A surface phenylalanine is the landmark of this site. It belongs to the target, a helix-turn-helix transcription regulator from Cyanobacteriota, and it lies in a helix with greasy neighbors on one side and a short loop close by. The binder is a small four-helix protein that covers this patch and a second, more acidic one formed by other target helices. All structures and outcomes described here are model predictions, so real experiments might show different effects on binding.

Target sequence: MTLTFNPDKYKELLSLYQPKIIRNEADNEKALAMVEELMHRGDRTPEEDELYELLIALIEKFEQEYYAPGATATPNSILLFLMEQRELKAADLVGVMGSETRVYEVVNGDRDIGKELALILGSFFHVEPSLFSN

Starting design: RKRYFAMFFKFLEAIRDRLSEYMSEDNLKEFIDHIIEEYRENPDDYNKFLEKVKEYIEENAEKFIDVEKLEEFVESKLEGLYIKLFLFYNR

Modelled complex:
């Protein structure tokens, strides 16, 4: 079997799925259902992969336009976010950061997260250390 | 609302091959379907989502190779996803 892109097969997929610009939540629900169907296939053809990527791009555009992001996250605000998600207080981080004062300094942006602290926090929270790096 | 699905689906596609190390292809399809459903129900609550995924793994342990490593892998990757969602959508 050849794995080269077949324009005629892609035309058939476009006719079947009729992907379009997503203008509302009903359009988005249909696009999500199409992506879910394509994800179930472990052996997608090049044409199905192209359709999958197109649908993802259309959904992403809708989500960015209709669920606009807020303020820009920073390494320091990410620490605060993780503490809030886990219901942790500064006291709970004394063992890894040394003191409550140090925790507050980092969370407030008054002290940077260095490479060693990023590794320690990555291990503590089970996340990639690069999340705490610029 | 379905604010986070593009990134969530990209995430699932990226880890699919690694998940296949822990289960058969048929069980992988069922696992992915379950993860999608749990995300739809708990898109904003990482702890509840993770708890439900771990519960599924434990209730279906006979379908998986090395349940402890699978849970560790899933926990690590889902935390990364939720941090990325925070960066883009939960600001």
């Amino acid at each position: 079997m050849t794995l080269t892109f077949n324009p005629d097969k892609y035309k058939e997929l476009l006719s079947l799925y009729q992907p379009k610009i997503i203008r509302n939540e009903a359009d988005n629900e249909k696009a999500l259902a199409m992506v879910e169907e394509l994800m179930h296939r472990g052996d997608r053809t090049p044409e199905e992969d192209e359709l999958y990527e197109l649908l993802i791009a259309l959904i992403e555009k809708f989500e960015q336009e209709y669920y606009a992001p807020g303020a820009t996250a920073t390494p320091n605000s990410i620490l605060l976010f993780l503490m809030e998600q886990r219901e942790l207080k500064a006291a709970d981080l004394v063992g890894v950061m040394g003191s409550e004062t140090r925790v507050y300094e980092v969370v407030n942006g008054d002290r940077d997260i260095g490479k060693e602290l990023a590794l320690i926090l990555g291990s503590f929270f089970h996340v990639e250390p690069s999340l705490f790096s610029n | 609302r379905k604010r986070y699905f593009a990134m969530f689906f990209k995430f699932l596609e990226a880890i699919r091959d690694r998940l296949s190390e822990y289960m058969s292809e048929d069980n992988l399809k069922e696992f992915i379907d379950h993860i999608i459903e749990e995300y739809r129900e708990n898109p904003d609550d990482y702890n509840k989502f993770l708890e439900k995924v771990k519960e599924y793994i434990e209730e279906n342990a006979e379908k998986f190779i090395d349940v402890e490593k699978l849970e560790e892998f899933v926990e690590s990757k889902l935390e990364g996803l939720y941090i990325k969602l925070f960066l883009f959508y939960n600001r």

The phenylalanine is the target's F81. In the starting model, the binder's helix 4 covered it with F86, while L87 and I83 packed against the target's I78, L82 and L131. Helix 1 ran across the other patch, where F9 sat among the target's L32, V35, E36, M39 and I56. Charged pairs ringed these contacts: the binder's K10 with E60, E13 with R44, R40 with E29 and E36, and E79 with R86. Each variant was compared with the baseline, meaning the best design up to that point.

The first variant was I32L+E79F. Probably, these substitutions left the binder binding the target much less tightly, by prediction. I32 in helix 2 had no steady target contact, while E79 in helix 4 paired with the target's R86. The model found no reliable placement for the variant, so there were no new contacts to read. Losing the charge opposite R86 may have hurt, but the contacts alone don't explain so large a drop.

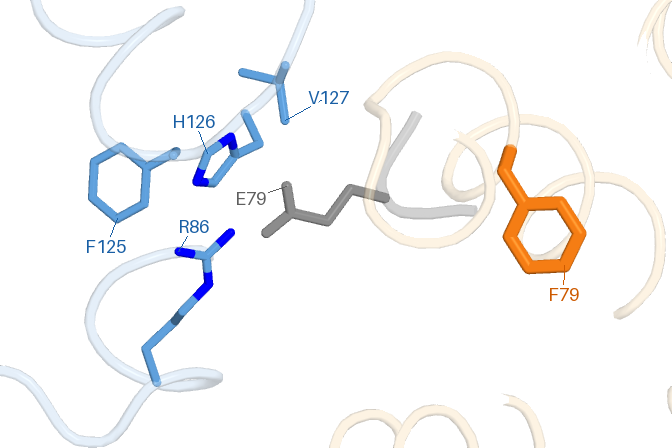
Binder substitution E79F, with the old side chain in gray, the new one in orange and the target's R86, F125, H126 and V127 in blue. In every panel, a dashed line is a polar contact in that particular model; the description keeps to bonds found in a majority of the models.

Next came F9Y+F88K. Following these substitutions, the binder was predicted to bind the target more tightly, and they were carried forward. Y9 kept the packing of F9 and added an H-bond to the target's E36. At position 88, near the end of helix 4, a phenylalanine without a steady contact became a lysine that formed a salt bridge with E60. Both changes plausibly suited an acidic stretch of the target, though their shares can't be separated.

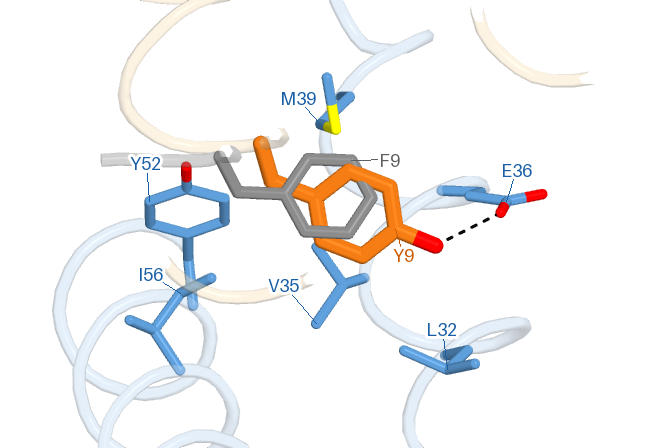
Binder substitution F9Y beside the target's L32, V35, E36, M39, Y52 and I56.

It was through E13D+F86Y that the binder was modified next, and its predicted affinity for the target held steady, so the baseline stayed. D13 in helix 1 kept the salt bridge with the target's R44 and exchanged packing on M39 for packing on Y52. Y86 still covered F81 and gained an H-bond to S77. Elsewhere the binder's R3 lost its salt bridge with E25, which may have offset the gain.

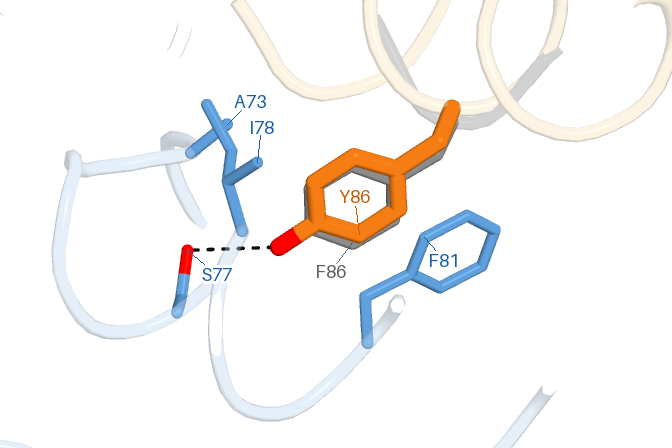
Binder substitution F86Y beside the target's A73, S77, I78 and F81.

The E13D+N90G variant was predicted to engage the target more strongly than the baseline did, and it became the new baseline. D13 again held R44, this time touching both M39 and Y52. N90, in the tail after helix 4, had bonded through its side chain to the backbone of the target's A71 and A73, and G90 gave that up. Its neighbor R91, however, now made a backbone H-bond with A71 and packed on F81. The smaller glycine may have given R91 room to settle, although E13D was changed at the same time.

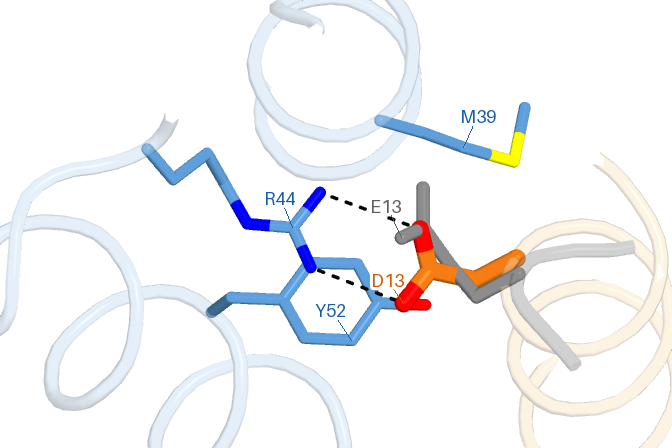
Binder substitution E13D beside the target's M39, R44 and Y52.

In the D33G+F86M+R91Y variant, the predicted interaction with the target was severely weakened, and the baseline was kept. D33 in helix 2 had made an H-bond to the target's H40, which glycine has no side chain to replace. M86 still reached F81 but no longer A73. Y91 lost everything R91 had offered: the backbone bond with A71, the packing on F81 and the salt bridge with E84. The loss of polar and charged partners probably mattered, but three changes at once hide which cost most.

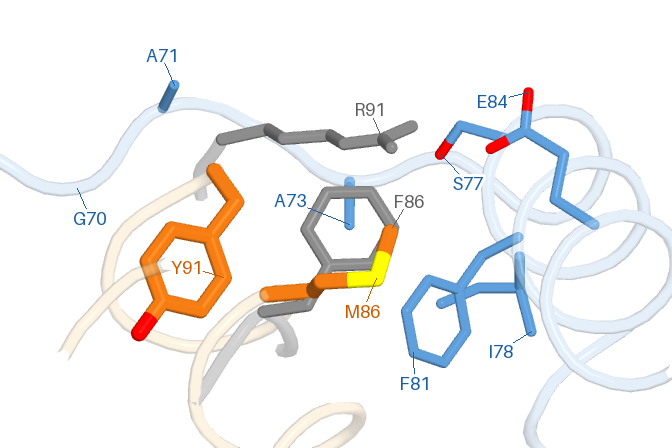
Binder substitutions F86M and R91Y beside the target's G70, A71, A73, S77, I78, F81 and E84.

The Y9I+D13V variant's grip on the target was predicted to be looser than before, and neither substitution was kept. I9 still packed on V35, M39 and Y52 and regained I56, but lost L32 and the H-bond to E36. V13 kept its packing on M39 and Y52, yet a valine can't pair with the positively charged R44. That missing charge is a reasonable suspect, though the pair was only tested together.

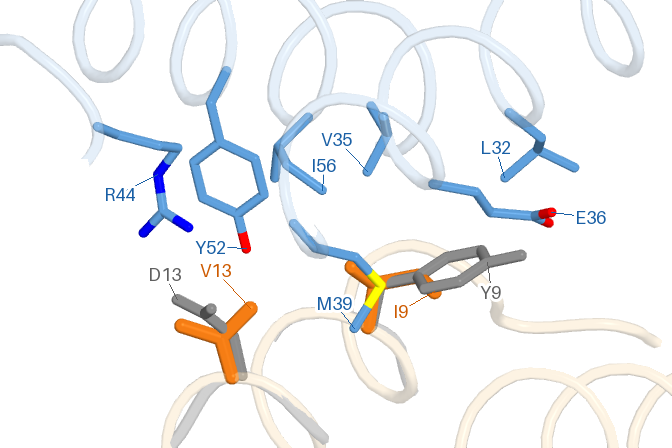
Binder substitutions Y9I and D13V beside the target's L32, V35, E36, M39, R44, Y52 and I56.

Then R3L+F86I was tried. Probably, it left the binder binding the target far less tightly, according to the model, and the baseline stood. R3, in the leading loop, had formed a salt bridge with the target's E29 and a backbone H-bond to Y67; L3 kept neither. I86 still packed on I78 and F81 but lost A73 and S77, and R91 let go of A71 and F81. Swapping a positive charge for a greasy side chain beside an acidic residue is one likely cost, and giving up an aromatic ring near F81 may be another.

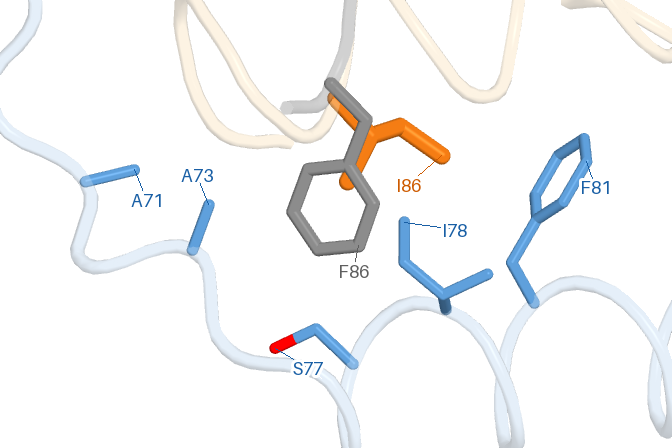
Binder substitution F86I beside the target's A71, A73, S77, I78 and F81.

Following K2E+R40M, the binder was predicted to bind the target far less tightly, so these substitutions were dropped. E2 still packed on the target's Y67 but lost the side-chain H-bond to the backbone of A68. M40, in helix 2, lost the salt bridge with E29. Both substitutions removed positive charge from a binder facing a largely acidic surface, which probably counted against them.

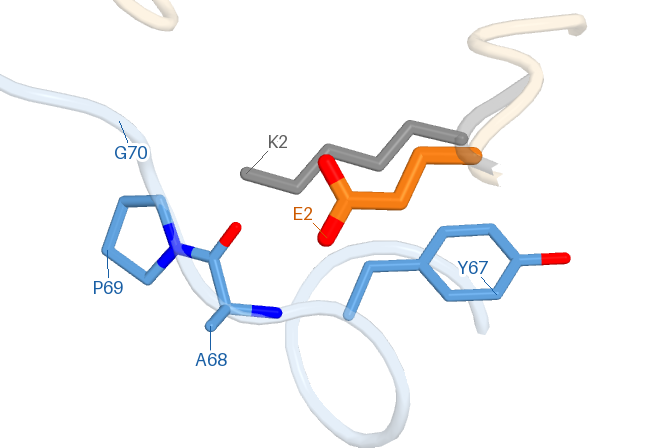
Binder substitution K2E beside the target's Y67, A68, P69 and G70.

It was through Y9F+Y82F that the binder was modified next, and its predicted affinity for the target held steady; the baseline was unchanged. F9 gave up the H-bond to the target's E36 but kept its packing and its backbone bond to Y52. F82, in helix 4, only grazed F81 and Q85. Both substitutions kept the aromatic ring and removed just a hydroxyl, so neither hydroxyl seemed essential, unless two effects canceled.

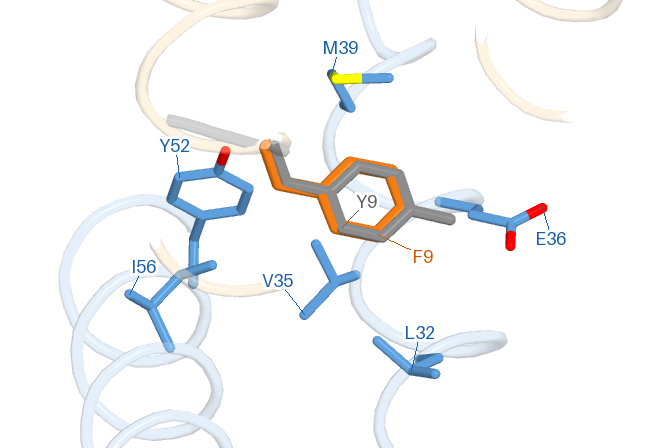
Binder substitution Y9F beside the target's L32, V35, E36, M39, Y52 and I56.

The K10E+K88L variant was predicted to engage the target far less strongly than the baseline did, and it was set aside. E10 still packed on the target's I56, but a negative charge there sat in an acidic neighborhood. L88 lost the salt bridge with E60. Contacts from K2 to A68 and from R3 to Y67 vanished as well. Charge lost on both helices is the likeliest common thread.

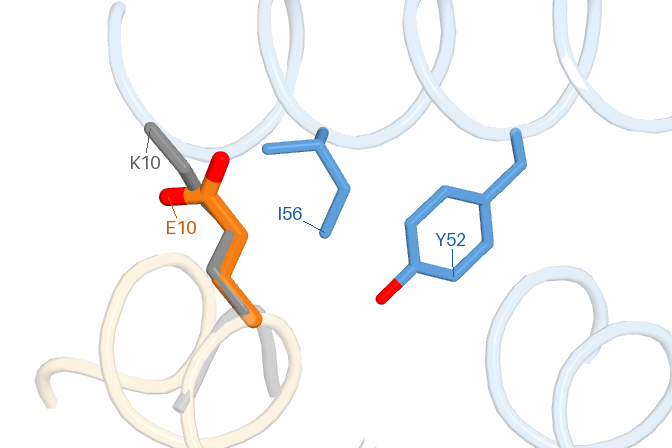
Binder substitution K10E beside the target's Y52 and I56.

In the Y82L+F86P variant, the predicted interaction with the target was severely weakened, and the baseline held. Neither new side chain kept a steady contact, so the packing on F81 from both positions disappeared, and the binder shifted on the target. Proline also tends to disrupt a helix, and position 86 lies within one. That makes F86P a strong suspect, but not a proven one.

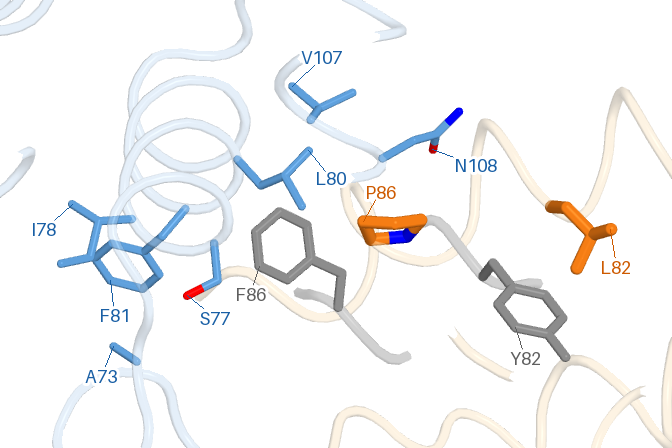
Binder substitutions F86P and Y82L beside the target's A73, S77, I78, L80, F81, V107 and N108.

The F5A+I83E variant's grip on the target was predicted to be far looser than before, and it was not adopted. A5, in helix 1, kept the backbone H-bond to the target's E63 but was too small to pack on L32. E83 lost all the packing I83 had made on F81, L82 and L131, and the binder shifted its position. Placing a negative charge against such a greasy patch was probably costly, as was shrinking a large aromatic side chain.

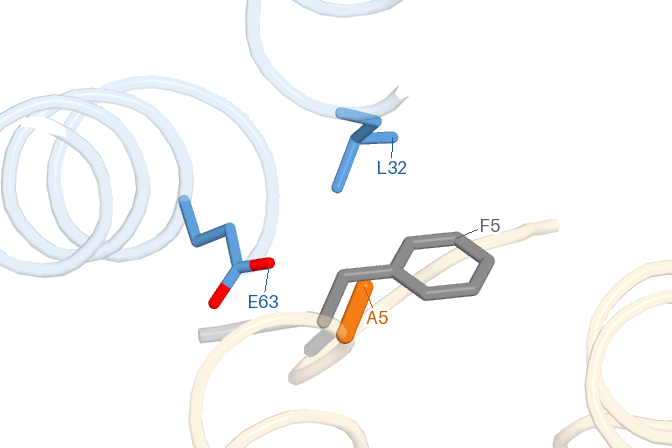
Binder substitution F5A beside the target's L32 and E63.

The next pair was A6K+Y82W. Probably, it left the binder binding the target far less tightly, again by prediction, and the baseline remained. A6, in helix 1, had nestled against the target's I59 and E60, while Y82 packed on F81. No trustworthy placement emerged for the variant. A long lysine may simply have been too big for the space a small alanine had filled, but W82 was larger too, so the cause is unresolved.

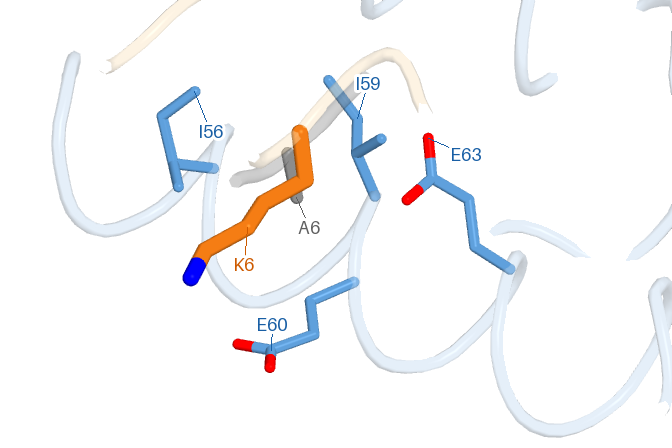
Binder substitution A6K beside the target's I56, I59, E60 and E63.

Following K10I+K88I, the binder was predicted to bind the target far less tightly, and the lysines were retained. I10 kept its packing on the target's I56, so greasy contact at that position was not what went missing. I88 lost the salt bridge with E60, and the leading loop again lost bonds to Y67 and A68. The loss of positive charge beside acidic residues is a fair explanation.

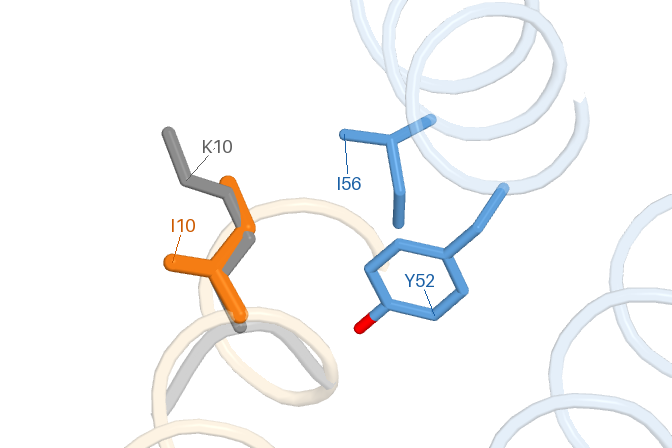
Binder substitution K10I beside the target's Y52 and I56.

It was through K2R+F86Y that the binder was modified next, and its predicted affinity for the target rose, making this the new baseline. R2 kept its positive charge and its packing on the target's Y67, though it lost the H-bond to the backbone of A68. Y86 kept all of F86's packing around F81 and added an H-bond to S77. That extra polar contact may have helped, but K2R came with it.

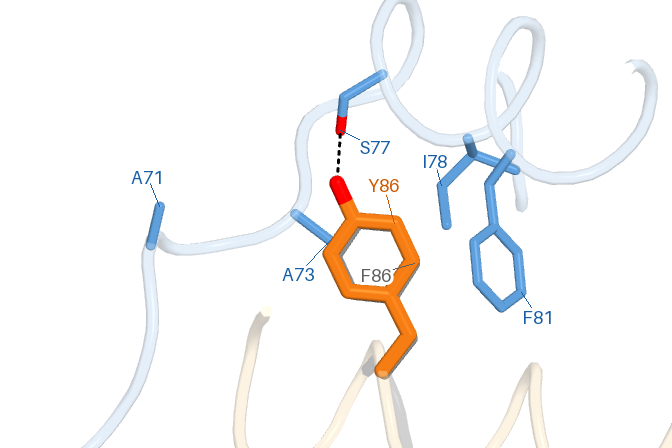
Binder substitution F86Y beside the target's A71, A73, S77, I78 and F81.

The Y9I+Y46F+E79F variant was predicted to engage the target more strongly than the baseline did, and all three substitutions were carried forward. I9 again exchanged L32 and the H-bond to E36 for I56. F46, in helix 3, packed on the target's Q85 just as Y46 had. F79 replaced the salt bridge with R86 by packing on L82, Q85 and R86, while K10 gained a salt bridge with E53. The added greasy surface at position 79 is a plausible source of the gain, though no variant isolated it.

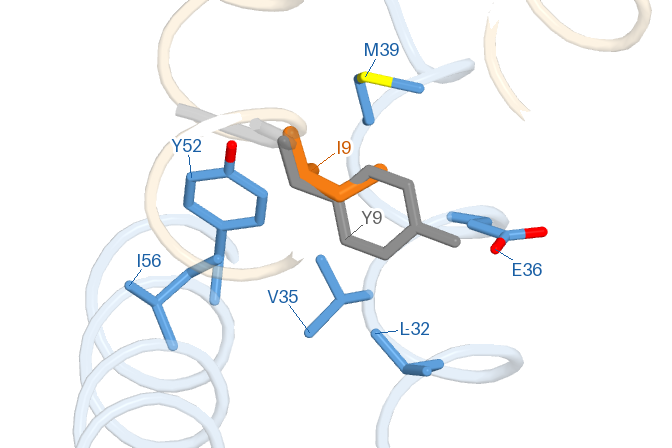
Binder substitution Y9I beside the target's L32, V35, E36, M39, Y52 and I56.

In the L12K+K29S variant, the predicted interaction with the target was severely weakened, and the baseline stayed in place. L12, in helix 1, had only brushed the target's M39, while K29, in helix 2, had packed on H40. The model could not settle on a placement. Lysine's charge may have been unwelcome near M39, but such modest contacts don't account for the size of the loss.

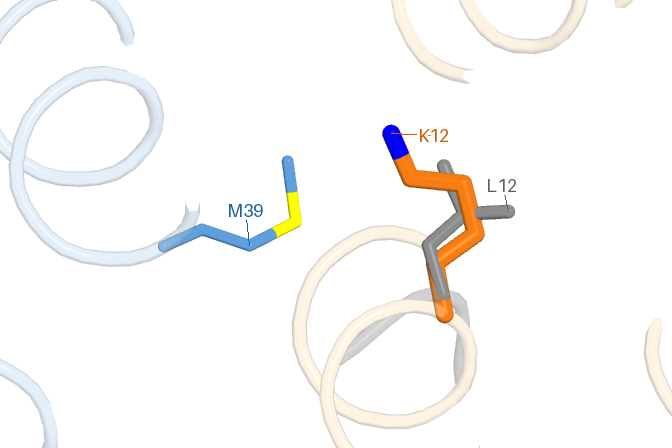
Binder substitution L12K beside the target's M39, with the variant laid onto the earlier design's pose.

The overall best was therefore the Y9I+Y46F+E79F variant, which also carried F88K, E13D, N90G, K2R and F86Y. It was predicted to bind far more strongly than the starting design.

Final design: RRRYFAMFIKFLDAIRDRLSEYMSEDNLKEFIDHIIEEYRENPDDFNKFLEKVKEYIEENAEKFIDVEKLEEFVESKLFGLYIKLYLKYGR

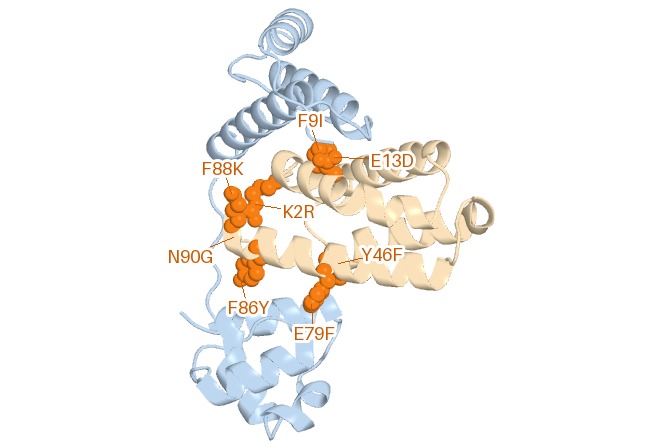
The whole final complex, with the target in pale blue, the binder in pale orange and the side chains that differ from the start as orange spheres.

For this target, the predictions favor a binder that joins two greasy contacts with well-placed charges. Around F81, they favor an aromatic side chain at position 86, ideally tyrosine, which can also bond to S77; methionine, isoleucine and proline there all appeared in much weaker variants, though never alone. I83 should stay greasy against L82 and L131. Position 79 can be phenylalanine, whose earlier failure came alongside I32L. On helix 1, F5 suits L32 and a small A6 suits the space near I59 and E60. Position 9 accepted phenylalanine, tyrosine or isoleucine, so packing on V35 and M39 seems to matter more there than any one polar bond.

The acidic residues of the target call for positive charge: K88 facing E60, R3 and R40 near E29, and K10 near E53 and E60. R91 is worth keeping for A71, F81 and E84. An acid at position 13 answers R44, and D33 answers H40. The things to avoid are acidic side chains facing the target's glutamates or its greasy patch, greasy replacements for paired lysines and arginines, and bulk where A6 sits. Because substitutions were always tested in combination, these remain leanings of the model, to be checked one position at a time.